Biochemist: The target is an SH3b domain-containing protein from Streptomyces: MALRSAPNRGSQIIRFAHRGDAVSIFCKTGGETVQGNPLWYLLTDGTWAWGAARYIDTIGPAPRWC

The starting nanobody, numbered sequentially, is: QVQLAESGGGLVQAGGSLRLSCAASGRTDSIIVMGWFRQAPGKERDFVAGIYSSSGYIYYADSVKGRFTITRDNYKNTLYLQMDSLKPEDTAVYYCKGMARTPNRRNSYQVWGQGTLVTVSS

Co-folded model of the target and the binder:
């Protein structure tokens, strides 16, 4: 999936994450709705990039709001 | 547009303390989030702590929670990392990193500092 410069699919793609990649979530915010899910995660794994929450399974405590 | 400069690194004994500074300049009102990352020799760059500019939300990596404190001085546009109870495994180059809005506010870009070395001796 594409990780982006803003919480919407019209923003610049910074990088791609693949099935099974582990990512670290900094916080969540609202953005463009993707398949019924309006949430986006800000990731901390070496870049500050947004991923649509629809495609990210969380492990552990729920991410906090930005 | 935004520039970041770290300072405060050095040599310290285990159990000691250091405070790192990251001075932001340029279009500092465009900064969305700032944080600290570190890279130990032979290892990947790891997240340490971050602060989201508009809300003040702070998040720490588990390895530093309770020992490190991130703060921001809005007047000086400076991010701080207070590091207490330092351990040899905290030895790394510490980088300040931010994400800032582009002038048209439709996108963002990343900015790194040059890094500051922290060495914790046993």
């Amino acid at each position: 999936m594409a990780l982006r410069s803003a919480p919407n699919r019209g923003s610049q793609i910074i990088r791609f994450a693949h099935r099974g990649d582990a990512v670290s979530i900094f916080c969540k915010t609202g953005g463009e709705t993707v398949q019924g899910n309006p949430l986006w995660y800000l990731l901390t794994d070496g870049t500050w990039a947004w991923g649509a929450a629809r495609y990210i399974d969380t492990i552990g405590p729920a991410p906090r709001w930005c | 547009q935004v520039q970041l400069a770290e300072s405060g690194g050095g040599l310290v004994q285990a159990g000691g303390s250091l405070r790192l500074s990251c001075a932001a300049s340029g279009r500092t009102d465009s900064i969305i989030v700032m944080g600290w990352f570190r890279q130990a020799p032979g290892k990947e760059r790891d997240f340490v702590a971050g602060i989201y500019s508009s809300s003040g939300y702070i998040y720490y990596a588990d390895s530093v929670k309770g020992r490190f404190t991130i703060t921001r001085d809005n007047y000086k546009n400076t991010l701080y990392l207070q590091m207490d109870s330092l351990k040899p495994e905290d030895t790394a180059v510490y980088y300040c990193k931010g994400m800032a809005r582009t002038p048209n506010r439709r996108n963002s870009y990343q900015v790194w500092g040059q890094g500051t070395l922290v060495t914790v001796s046993s």

Structural biologist: Every structure and every change in binding here is a prediction, not a measurement.

Biochemist: The binder's Y52 packs against target F26, L42 and C66. Its Y57 touches target F26, C27 and R64 and hydrogen-bonds to the F26 backbone. With Y52W and Y57L, would it hold on more firmly?

Structural biologist: No, less firmly, by prediction. No reliable pose emerges to explain why, and the starting design remains the baseline.

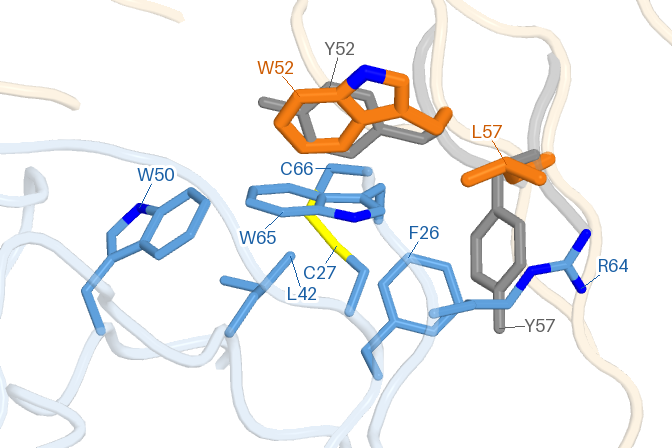
Y52W and Y57L near target F26, L42 and C66, with old side chains gray, new ones orange and target residues blue. Each close-up shows one of several predicted models, with close polar atoms joined by dashes; only those that persist from model to model count as bonds in the text.

Biochemist: Binder G35 grazes target W48. Is a candidate combining G35R with Y52F a stronger binder?

Structural biologist: No, it's predicted to be far weaker, with an uncertain pose. Arginine may not fit where glycine sits, but the two replacements can't be separated.

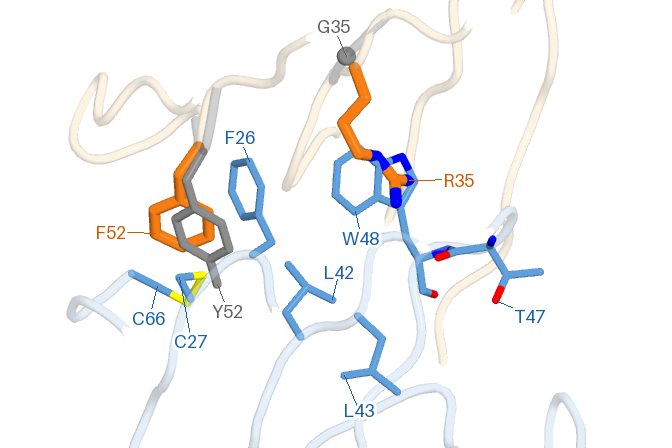
G35R and Y52F near target F26, L42 and W48.

Biochemist: Binder S55 hydrogen-bonds to the backbone of target C66. If S55D and G35N were made, would binding suffer?

Structural biologist: Yes, badly, and the model finds no convincing pose. Crowding at 35 is plausible again, as is a clash between aspartate's charge and the target's C-terminus.

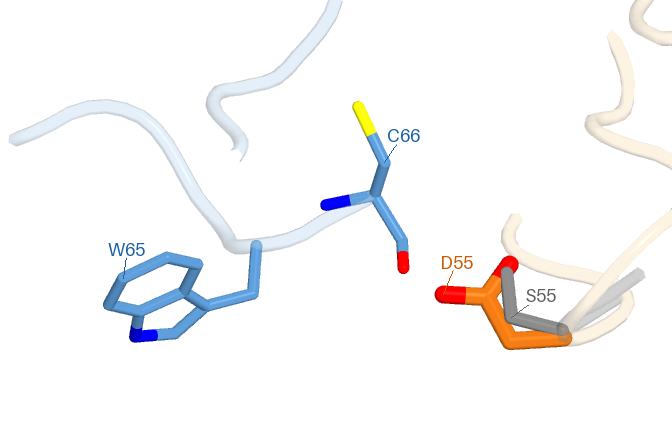
S55D beside target W65 and C66.

Biochemist: Binder Y59 rests on target F26, while binder S108 touches target S5 and bonds to its backbone. Would Y59G with S108Q make the complex more or less stable?

Structural biologist: More stable, as modelled, so this becomes the baseline. G59 hardly reaches F26, but the longer Q108 packs against target S5 and A6 and hydrogen-bonds to W50. Binder F37, K97 and Q110 gain contacts with target T47, while V33 and Y52 leave F26 and N107 loses its bond to target Q12. The binder seems to settle differently.

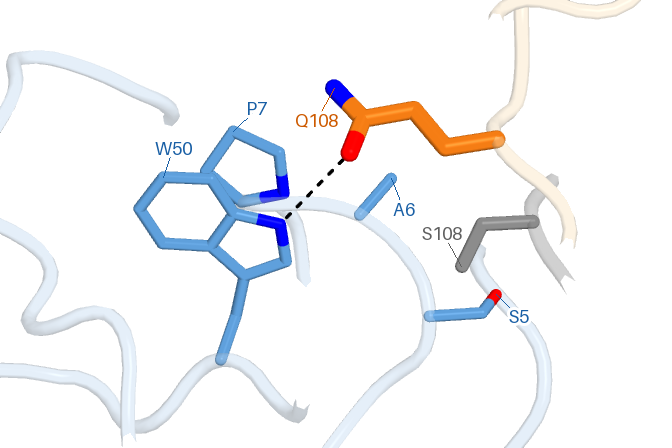
S108Q beside target S5, A6 and W50.

Biochemist: Binder M34 only brushes target W48, and binder I58 only brushes target F26. Would M34W with I58V tighten the grip?

Structural biologist: No, the predicted grip is about the same. Both new side chains stay marginal to the interface, which probably explains it. Neither is kept.

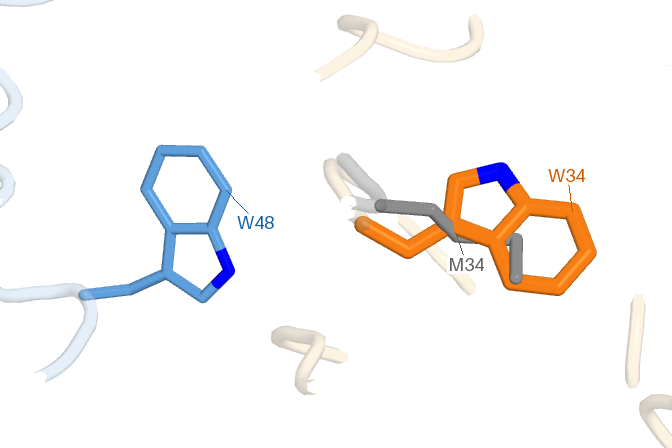
M34W near target W48.

Biochemist: Binder V33, in CDR1, packs against target L42 and W48. Is the V33T candidate stronger?

Structural biologist: No, it's computed to be weaker. Threonine keeps W48 but loses L42, which binder M99 picks up, and binder K97 loses its backbone bond to W48. Threonine is about valine's size, so its hydroxyl probably suits this hydrophobic patch poorly.

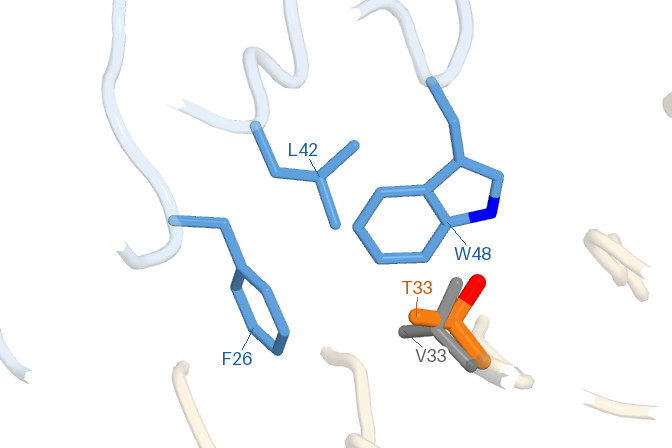
V33T among target F26, L42 and W48.

Biochemist: If that same valine were replaced through V33Y, would binding suffer?

Structural biologist: Yes, predicted binding suffers greatly, and no trustworthy pose remains. I infer that the site needs something compact as well as nonpolar.

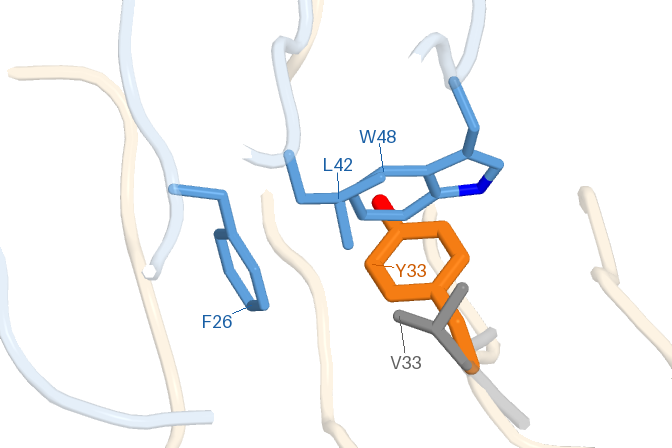
V33Y among target F26, L42 and W48.

Biochemist: Binder G59 scarcely meets target F26. Would G59Y, restoring the tyrosine, make the complex more or less stable?

Structural biologist: Less stable, the prediction says. Binder Y59, V33 and Y52 all regain F26, but V33 loses target L42, K97 its backbone bond to target W48, and Q110 its bond to target T47. Since Q108 stays, this shows that glycine itself helps, perhaps by letting the binder lean toward T47 and W48.

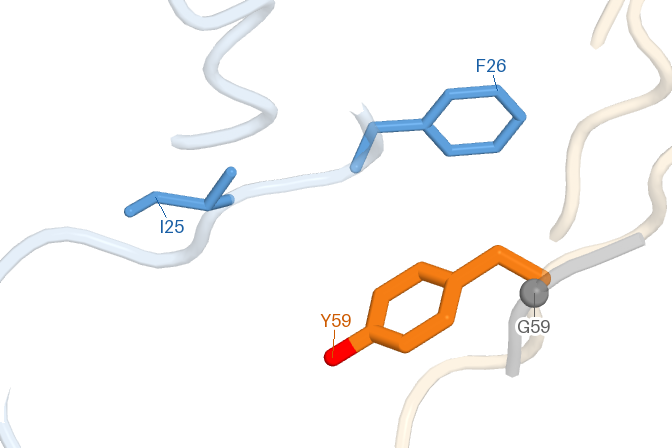
G59Y beside target I25 and F26.

Biochemist: Next door, binder I58 has just that faint contact with target F26. Would I58L hold more firmly?

Structural biologist: Probably less firmly, though the prediction is uncertain. Leucine is equally remote from F26, so the contacts offer no explanation.

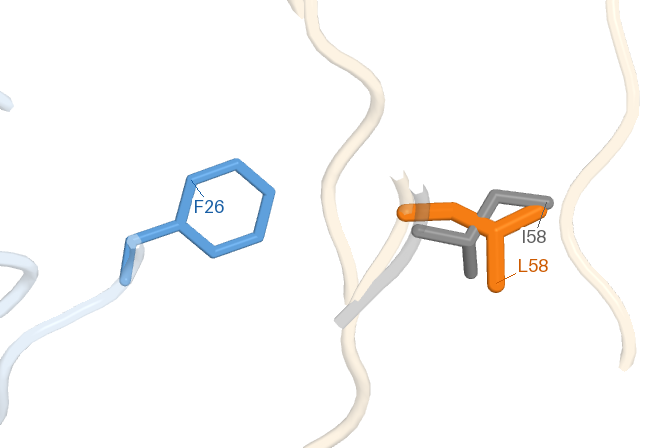
I58L near target F26.

Biochemist: Binder Q110, in CDR3, packs on target W48 and hydrogen-bonds to its backbone and to target T47. Is the Q110A candidate stronger?

Structural biologist: No, weaker in the model. Alanine makes no lasting contact with the target, so glutamine's reach and amide both seem useful.

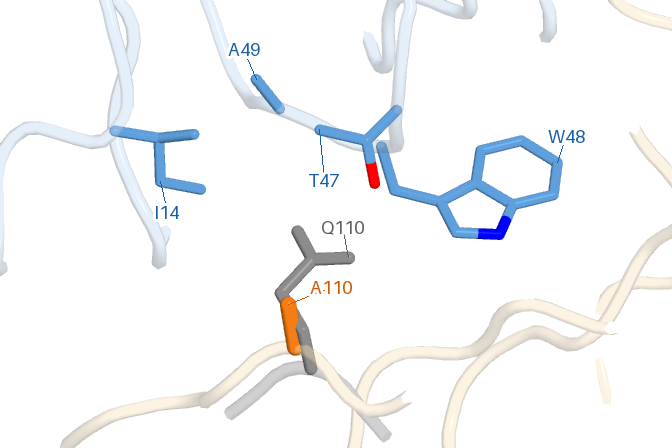
Q110A near target T47 and W48.

Biochemist: Binder K97 hydrogen-bonds to target T47 and, through its own backbone, to target W48. Would binding suffer with K97T?

Structural biologist: No, it's predicted to improve, and this is the new baseline. Threonine both packs against W48 and hydrogen-bonds to it. Binder R45 gains a bond to the target's G46 backbone, M99 reaches target S5, and W112 meets target T47. The shorter side chain may let the surfaces close together.

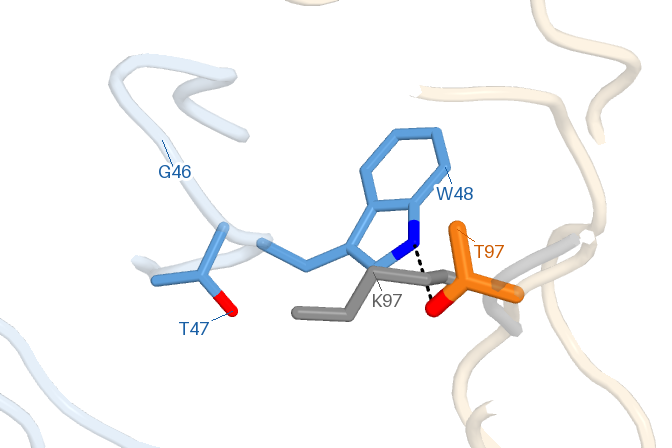
K97T beside target G46, T47 and W48.

Biochemist: Binder G50 lies at the fringe of target F26 and W48, and binder Y52 now packs on target C27, L42 and C66. What would G50L with Y52K do to stability?

Structural biologist: Computed stability falls sharply, and the pose shifts. Leucine reaches W48, but lysine finds no steady partner. Binder V33, F37 and R45 lose target L42, T44 and G46, respectively. Leucine may wedge the surfaces apart, or lysine may be a poor substitute for a ring on that nonpolar patch.

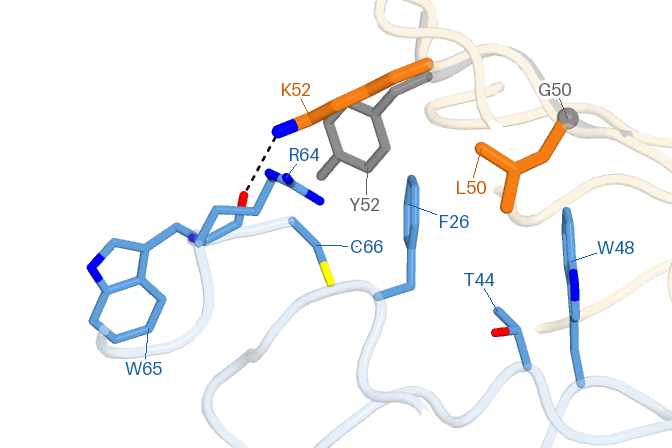
G50L and Y52K near target F26, W48 and C66.

Biochemist: Binder Y57 still lies against target F26, C27 and R64, bonded to the F26 backbone. Would Y57W with Y52F hold more firmly?

Structural biologist: No, far less firmly, by prediction. Both rings keep their packing partners, but the backbone bond disappears. The tyrosine hydroxyls may matter, although the contacts hardly explain so large a drop.

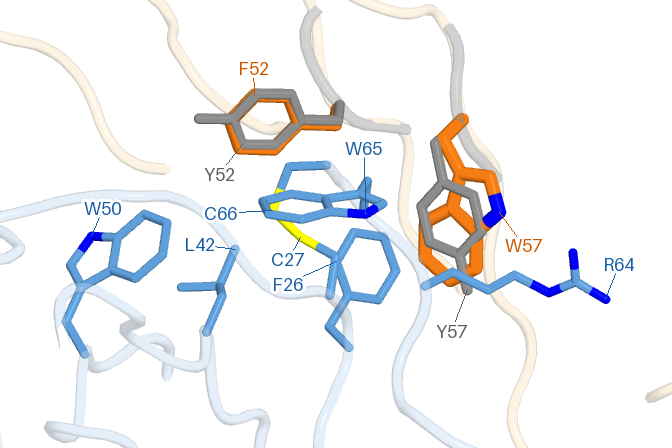
Y52F and Y57W near target F26, C27, R64 and C66.

Biochemist: Binder G98 makes only glancing contact with target W48. Is the G98S candidate stronger?

Structural biologist: No, it's expected to bind about as well. Serine adds no real contact, and the baseline stands.

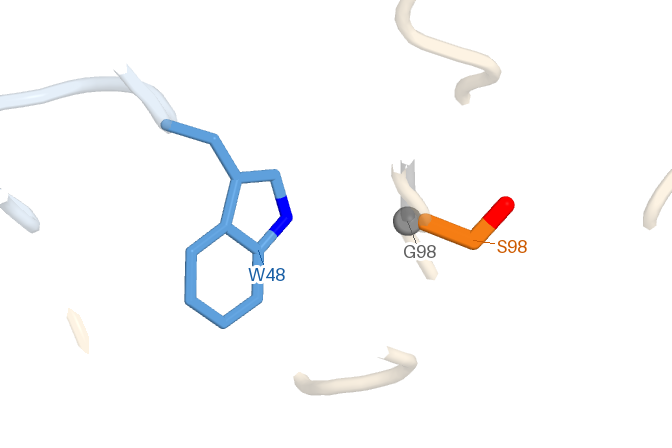
G98S near target W48.

Biochemist: Take binder G50 again, near target F26 and W48, and binder S55, bonded to target C66. Would binding suffer with G50T and S55I?

Structural biologist: Yes, severely in the prediction, which yields no dependable pose. Isoleucine cannot make serine's side-chain hydrogen bond, and threonine may crowd position 50. Either could be responsible.

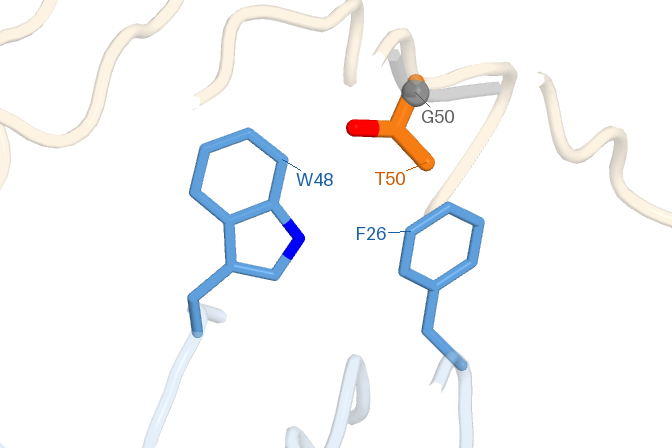
G50T near target F26 and W48.

Biochemist: Binder N107 hydrogen-bonds to target S5 and packs on S11, while binder G59 just skims target F26. Would G59Q with N107Y be more or less stable?

Structural biologist: Less stable, as computed. Glutamine packs on F26 and bonds to the backbone of target I25 and F26, but Y107 has no persistent contact. Binder T97 loses its bond to target W48, and Q110 its packing there. As with tyrosine at 59, gains at F26 may come at the expense of W48, though N107Y could be the cause.

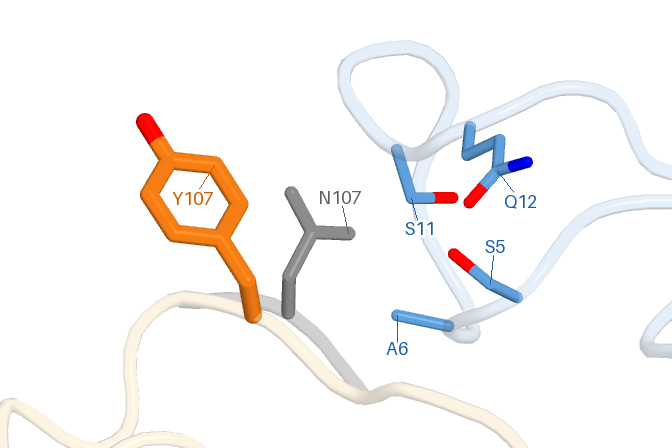
N107Y near target S5, S11 and Q12.

Biochemist: Binder T97 both touches and hydrogen-bonds to target W48. Would T97R hold more firmly?

Structural biologist: No, less firmly in the model. Arginine bonds to W48 only through its backbone, and binder W112 loses target T47, although Y52 gains target W50. Like lysine, it seems too long to nestle against W48.

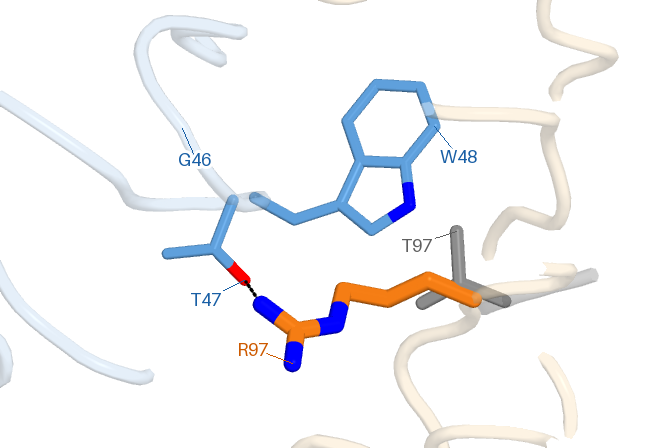
T97R beside target G46, T47 and W48.

Biochemist: Back to binder N107, against target S5 and S11. Is the N107D candidate stronger?

Structural biologist: Yes, predicted to be stronger, and it becomes the baseline. Aspartate keeps both contacts and adds a bond to the target's Q12 backbone, while binder R106 gains a backbone bond to target N8. A carboxylate is a good hydrogen-bond acceptor, which likely suits this loop's hydroxyl and backbone NH groups.

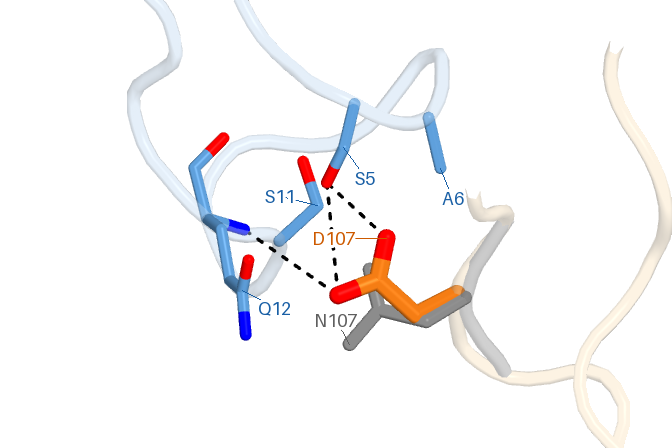
N107D beside target S5, S11 and Q12.

Biochemist: On this baseline, would binding suffer from G98S, at the edge of target W48?

Structural biologist: No, predicted binding holds steady again. Serine still only grazes W48, and it isn't carried forward.

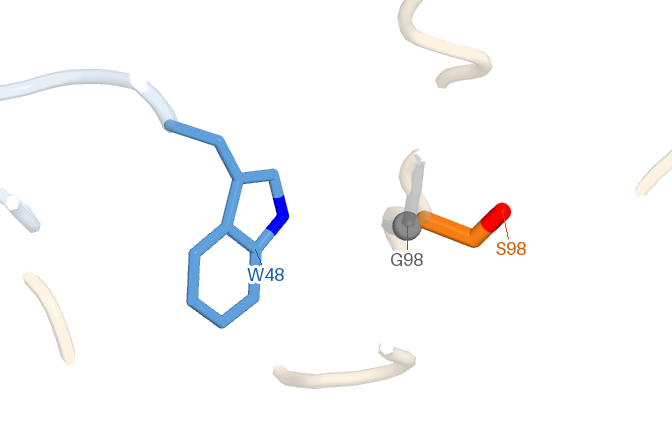
G98S beside target W48.

Biochemist: Which design is best overall?

Structural biologist: The one carrying Y59G, K97T, N107D and S108Q. It is predicted to bind far better than the start, with a confidently modelled interface: QVQLAESGGGLVQAGGSLRLSCAASGRTDSIIVMGWFRQAPGKERDFVAGIYSSSGYIGYADSVKGRFTITRDNYKNTLYLQMDSLKPEDTAVYYCTGMARTPNRRDQYQVWGQGTLVTVSS

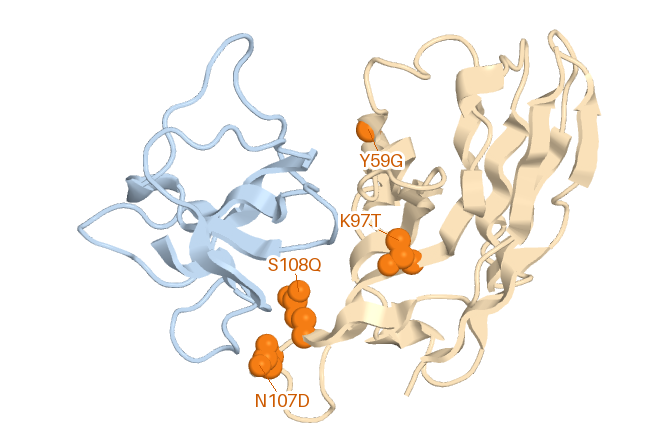
The final complex, with the target pale blue, the binder pale orange and the changed side chains as orange spheres.

Biochemist: So what does this target want from a binder?

Structural biologist: The predictions favor a close fit around target W48: compact, nonpolar valine at binder 33, short threonine at 97 and a hydrogen-bonding glutamine at 110, alongside F37, F47 and M99. At the target's S5 to Q12 loop they favor aspartate at binder 107. Glutamine at 108 reaches target W50, though its own benefit is never isolated.

Near target F26, C27 and C66, they favor keeping binder Y52, S55 and Y57, along with the glycines at 35 and 50, but all that evidence comes from paired replacements. They disfavor a polar or bulky residue at 33, a long positive one at 97, trimming 110 to alanine, and refilling 59, where extra contact with F26 comes with losses around W48.